The target was a bacterial NUDIX hydrolase.

Target sequence: MSNIGNFKRVGREVVYKGKILEFCQDEIQTSKGHHVTWDFLNHKGAAAIVPVMDDGKILMVKQWRNVVNRVSLEIPAGAKDTVEEPTLECATRELEEETGYKPGRMEFLHTIVPAVAYSGEIIDIYVAFDLQKSHQNFDEDEDIELVAYTIEELIEKVMSNEIQDVKTMAAILAYYYKYCNK

Starting binder sequence: SAERDSFVNEIKAVLNGKDSLNEILENLAAIKKRVKAEFSPDSEDGKYLMDYLKGAMRQVRRERRRF

All structures and binding effects described here were computed, and none was measured.

The first mutant, R58F+R61K+R64W+F67I, came out far behind the starting design in the prediction. In the starting binder, R58 lay against target E97 and F138, R61 formed salt bridges with D81 and E97, R64 hydrogen-bonded to the backbone of A79 and K80, and F67 rested on K19 and I20. The mutant could not be placed reliably, so its contacts were unknown. Stripping arginines from the binder's third helix probably spoiled its match to this acidic surface.

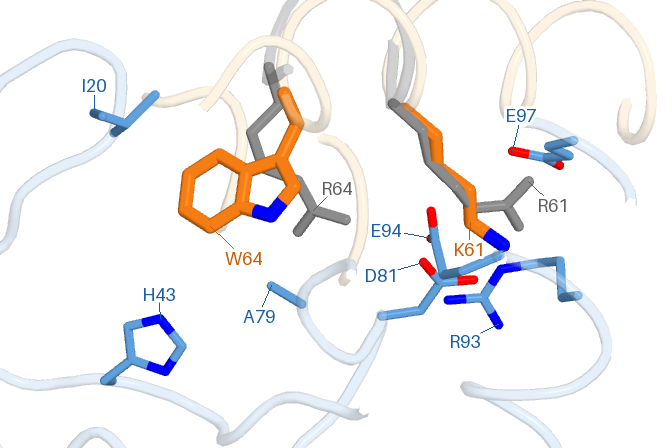
Binder R64W and R61K laid onto the earlier pose near target A79, D81 and E97, with old side chains gray, new ones orange and target residues blue. Dashes in these pictures mark polar contacts in a single prediction; only those that persist from model to model count as bonds in the text.

With L25Q+R58Y+R65Y+R66S, the modelled interaction became much weaker, and no dependable pose emerged. Binder R65 had paired with target E94, E97 and D141, and R66 with D143. Neither tyrosine nor serine can form a salt bridge, which offered a likely explanation, although the replacements could not be judged separately.

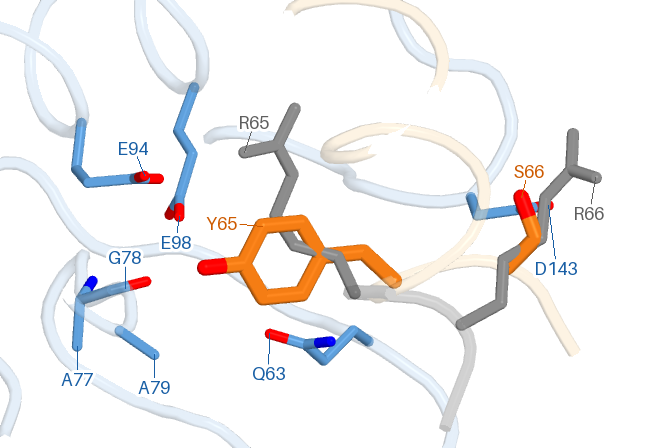
Binder R65Y and R66S laid onto the earlier pose near target E94, E98 and D143.

The single replacement E26K weakened the modelled interaction. On the binder's second helix, E26 had formed a salt bridge with target K44, whereas the lysine only brushed D81 and T82. New hydrogen bonds from binder N22 and R62 did not make up the difference, suggesting that a negative charge facing K44 was useful.

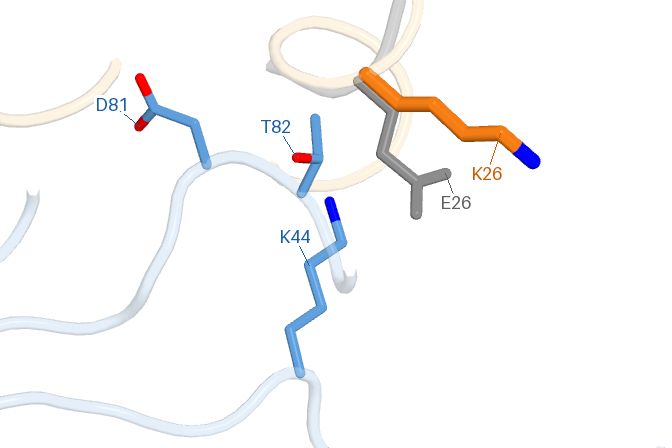
Binder E26K with target K44, D81 and T82.

L21F+M57F+R64E+R66K fell far behind in the prediction. Binder F21 kept the backbone hydrogen bond to target K19, and K66 kept the salt bridge to D143. E64, however, gave up the arginine's bonds to the A79 and K80 backbone and paired with target K44, which binder E26 no longer engaged. The charge reversal may thus have both removed an anchor and displaced an existing ion pair.

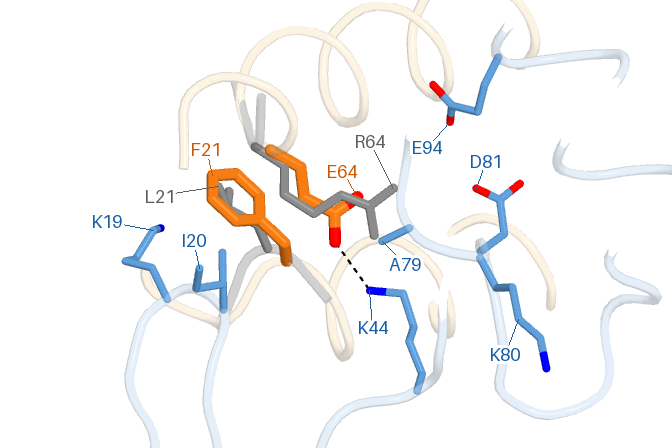
Binder R64E and L21F with target K19, I20, K44, A79 and K80.

F67Y strengthened the modelled interaction, and this mutant replaced the starting design as the incumbent. The binder's terminal ring lay against target K19 and I20 as before, while binder R62 gained a hydrogen bond to the backbone of E140. Tyrosine keeps an aromatic face and adds a polar edge, which may suit a partly exposed site, but no bond from its hydroxyl accounted for the gain.

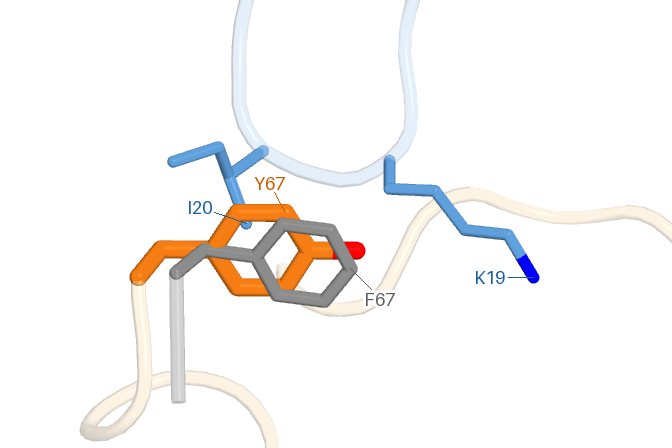
Binder F67Y with target K19 and I20.

The mutant L15M+L25N+Q59L+Y67F came out behind the incumbent in the prediction. Binder N25 gained a hydrogen bond to target D81, but R64 lost its bond to the K80 backbone, and neither M15 nor L59 made lasting contact. Undoing the favorable tyrosine replacement plausibly contributed, even though phenylalanine touched the same target residues.

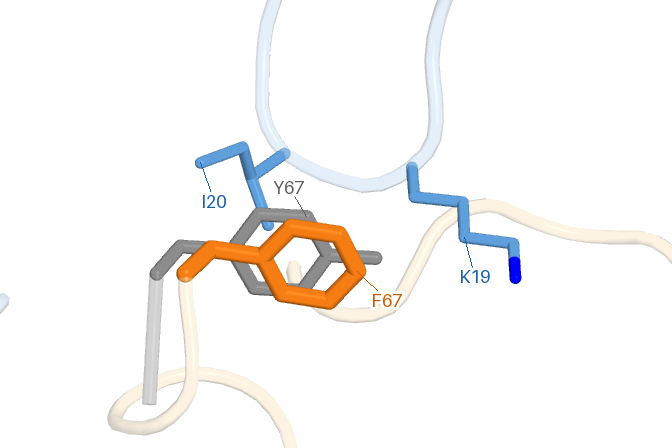
Binder Y67F with target K19 and I20.

For L21E+E23K+L25I+R65H, the modelled interaction was far weaker, with no trustworthy placement. In the incumbent, binder E23 paired with target K17, and R65 with E94, E97 and E98. A lysine at 23 would face a like charge, while histidine is shorter than arginine and mostly neutral, so both sets of salt bridges were probably compromised.

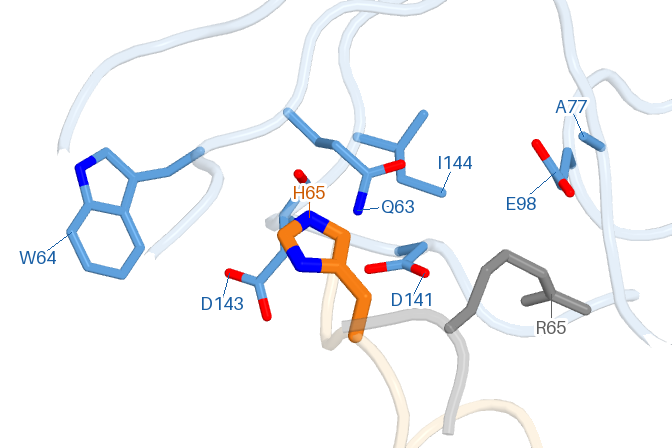
Binder R65H laid onto the earlier pose near target Q63, E98 and D141.

E26Y+A29G+R62E+Y67F also left the modelled interaction weaker. Binder Y26 lost the salt bridge to target K44 and merely grazed T82. At binder position 62, a salt bridge with D141 and a hydrogen bond to the E140 backbone gave way to an acid beside an acid. Either change could have been costly, as could the loss of Y67.

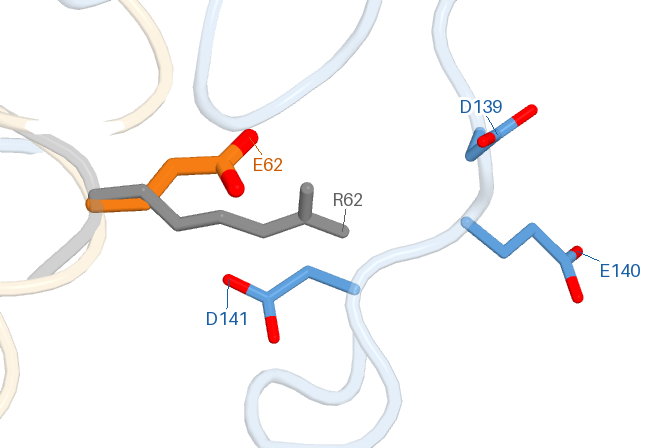
Binder R62E with target D139, E140 and D141.

The prediction put S20D+L21I+R62N+R64V well behind the incumbent and left its position on the target uncertain. Asparagine at 62 lacked the charge to pair with target D141, and valine at 64 had no side-chain donor for the A79 and K80 backbone. These seemed likely liabilities, though the changes to the binder loop beside K19 may also have mattered.

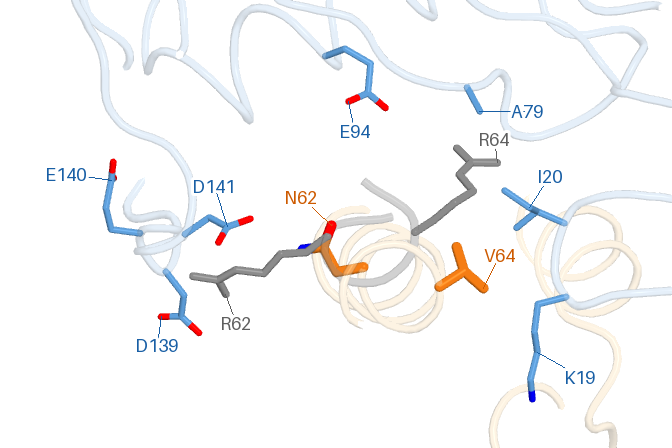
Binder R64V and R62N with target A79, E140 and D141.

On its own, L21E made the modelled interaction much weaker. Binder L21 had shared a backbone hydrogen bond with target K19, which the glutamate hardly touched. Farther away, binder R62 lost its salt bridge to D141, and R65 its backbone bond to Q63. Because a backbone bond needs no particular side chain, the leucine probably served to hold the start of the second helix in position.

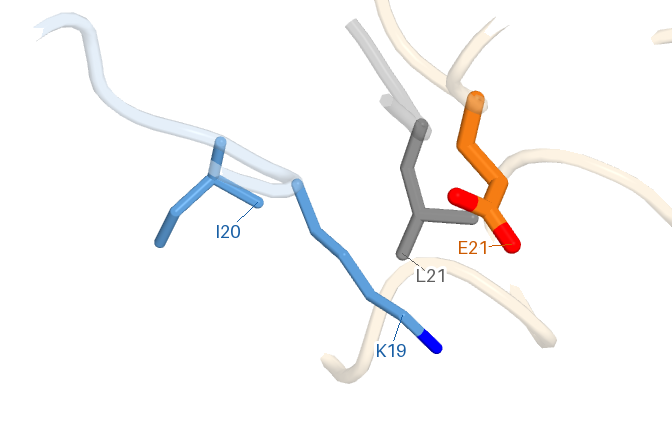
Binder L21E with target K19 and I20.

S40D+K54E+M57F+Y67Q trailed the incumbent in the prediction. Binder E54 brought a negative charge near target E97, and Q67 retained contact with I20 but not K19. F57 settled against D81, while D40 stayed clear of the target. Repulsion and the missing aromatic ring were both reasonable explanations.

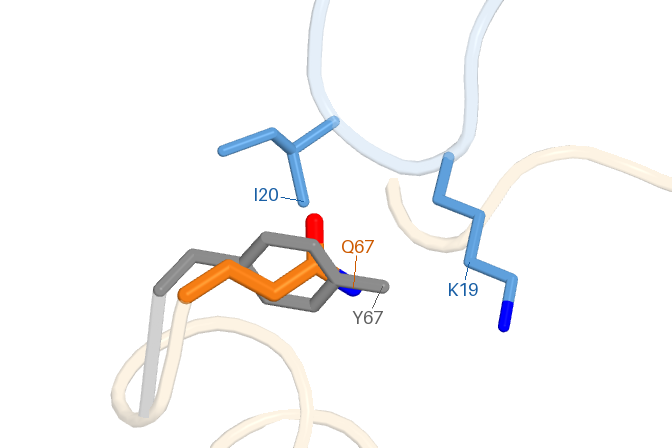
Binder Y67Q with target K19 and I20.

Under L21V+E26D+M57V+R64I, the modelled interaction weakened sharply and the complex could not be resolved with confidence. Isoleucine could not reproduce the hydrogen bonds from binder R64 to target A79 and K80. The new valines and isoleucine are also beta-branched and less comfortable in helices, which may have added to the loss.

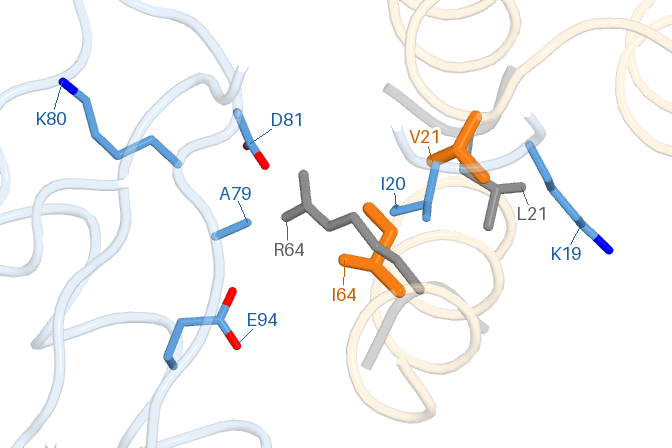
Binder R64I and L21V with target K19, I20, A79 and K80.

The lone replacement S20Q came out behind in the prediction. Like the serine, binder Q20 lay against target K19, and it added a hydrogen bond to the G18 backbone, while binder R65 gained a salt bridge to D141. The contacts therefore did not explain the result. Serine often caps the start of a helix, and glutamine may have filled that role less well.

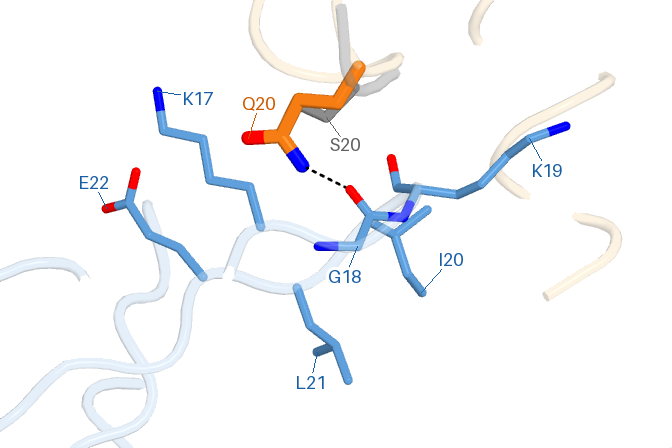
Binder S20Q with target K17, G18 and K19.

E23W+K54R+R61K+R64F gave a far weaker modelled interaction and no credible pose. The aromatic side chains could replace neither the salt bridge from binder E23 to target K17 nor the bonds from R64 to the target backbone. K61 preserved the charge, but may have bridged D81 and E97 less readily than arginine's broad guanidinium group.

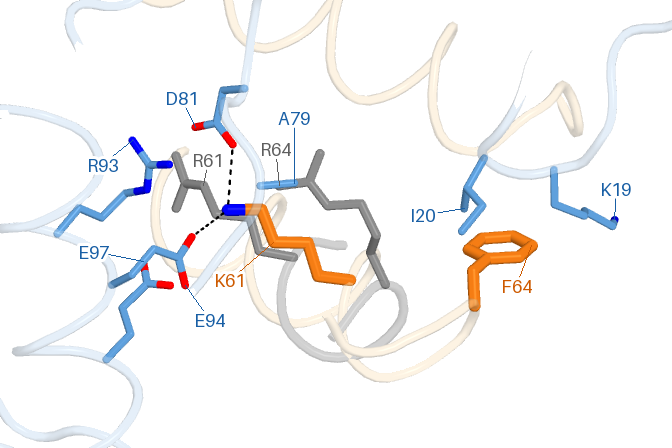
Binder R61K and R64F laid onto the earlier pose near target A79, D81 and E97.

With E26L+R64K+R65G+Y67N, the binder dropped far behind in the prediction. Its L26 lay against target T82 instead of pairing with K44, G65 lost the salt bridges to E94, E97 and E98, and N67 touched only I20. Binder K64 also leaned on I20 and made no bonds to A79 or K80, hinting that positive charge alone was insufficient there.

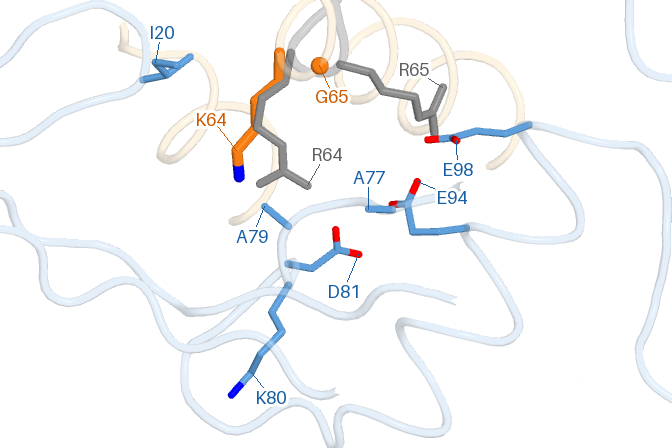
Binder R65G and R64K with target I20, A79, K80, E94 and E98.

F7Y+E23D+E26D+E38Q came out ahead in the prediction and became the incumbent. Binder D23 and D26 kept the salt bridges to target K17 and K44, although D23 sat near the like charge of E22. Binder N22 now lay against K44 and made a backbone hydrogen bond to it, and M57 met D81, while Y67 left K19 and R62 lost its bond to E140. The shorter acids may have let the second helix sit closer. Yet Y7 and Q38, away from the interface, could have acted through the fold, and D26 had also appeared in a poor mutant, so no single replacement could be credited.

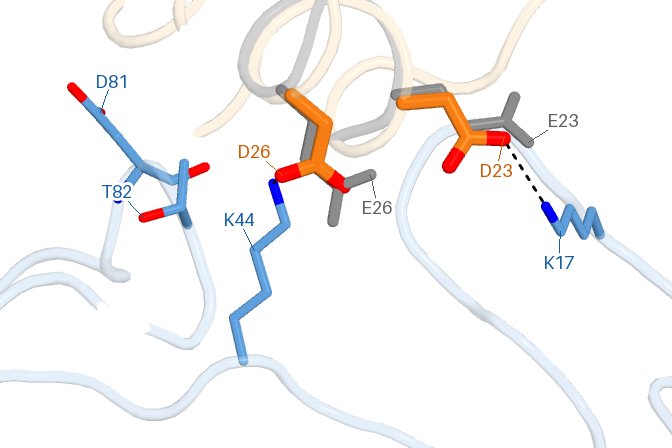
Binder E26D and E23D with target K17, K44, D81 and T82.

L21M+A29L+R62E+Y67L weakened the modelled interaction considerably. Binder M21 retained the backbone bond to target K19, L67 touched K19 and I20, and L29 scarcely reached D81 and T82. E62 again placed a negative charge beside D141, and binder N22 and M57 lost their recent bond to K44 and contact with D81, respectively. Repulsion and a shifted second helix may both have contributed.

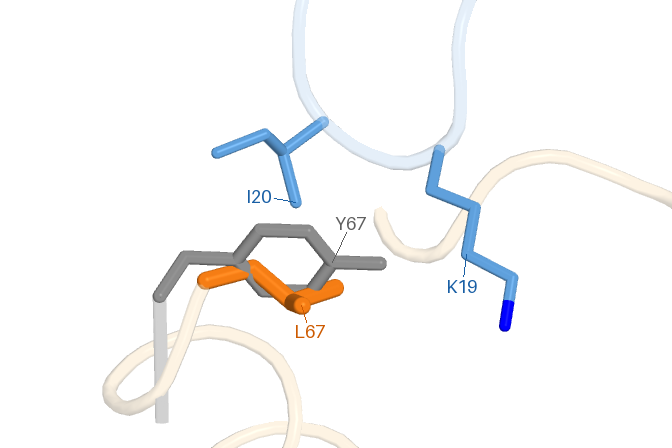
Binder Y67L with target K19 and I20.

The best design overall carried F7Y+E23D+E26D+E38Q+F67Y. It came out far ahead of the starting binder in the prediction, with a confidently modelled interface.

Final binder sequence: SAERDSYVNEIKAVLNGKDSLNDILDNLAAIKKRVKAQFSPDSEDGKYLMDYLKGAMRQVRRERRRY

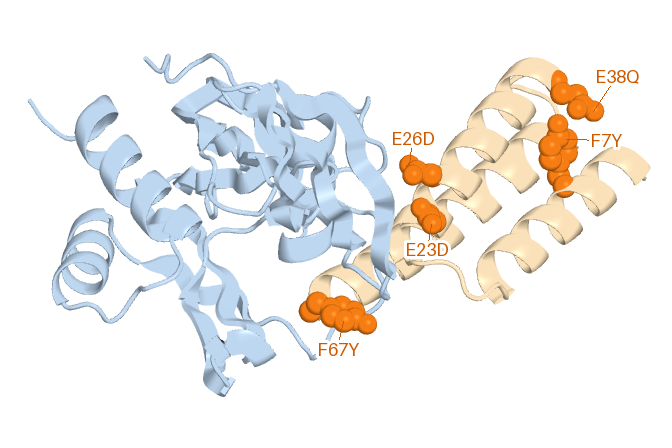
The final complex, with the target pale blue, the binder pale orange and side chains that differ from the start as orange spheres.

Taken together, the predictions favored an arginine-rich third helix against the target's acidic surface: binder R58 against E97 and F138, R61 with D81 and E97, R62 beside D141, R65 with E94 and E97, and R66 with D143. Binder R64 supplied hydrogen bonds to the A79 and K80 backbone. Every mutant that replaced R64 or R65 fell far behind in the prediction, although always with other replacements present.

On the second helix and its preceding loop, the predictions favored acids at binder positions 23 and 26 facing target K17 and K44, with aspartates in the best design, and serine and leucine at 20 and 21 beside K19. At the binder's end, they favored tyrosine at 67 against target I20. They argued against an acid at binder position 21, a lysine at 26 and a glutamine at 20, and, less directly, against acids at 54, 62 or 64 and hydrophobic substitutes for the interface arginines.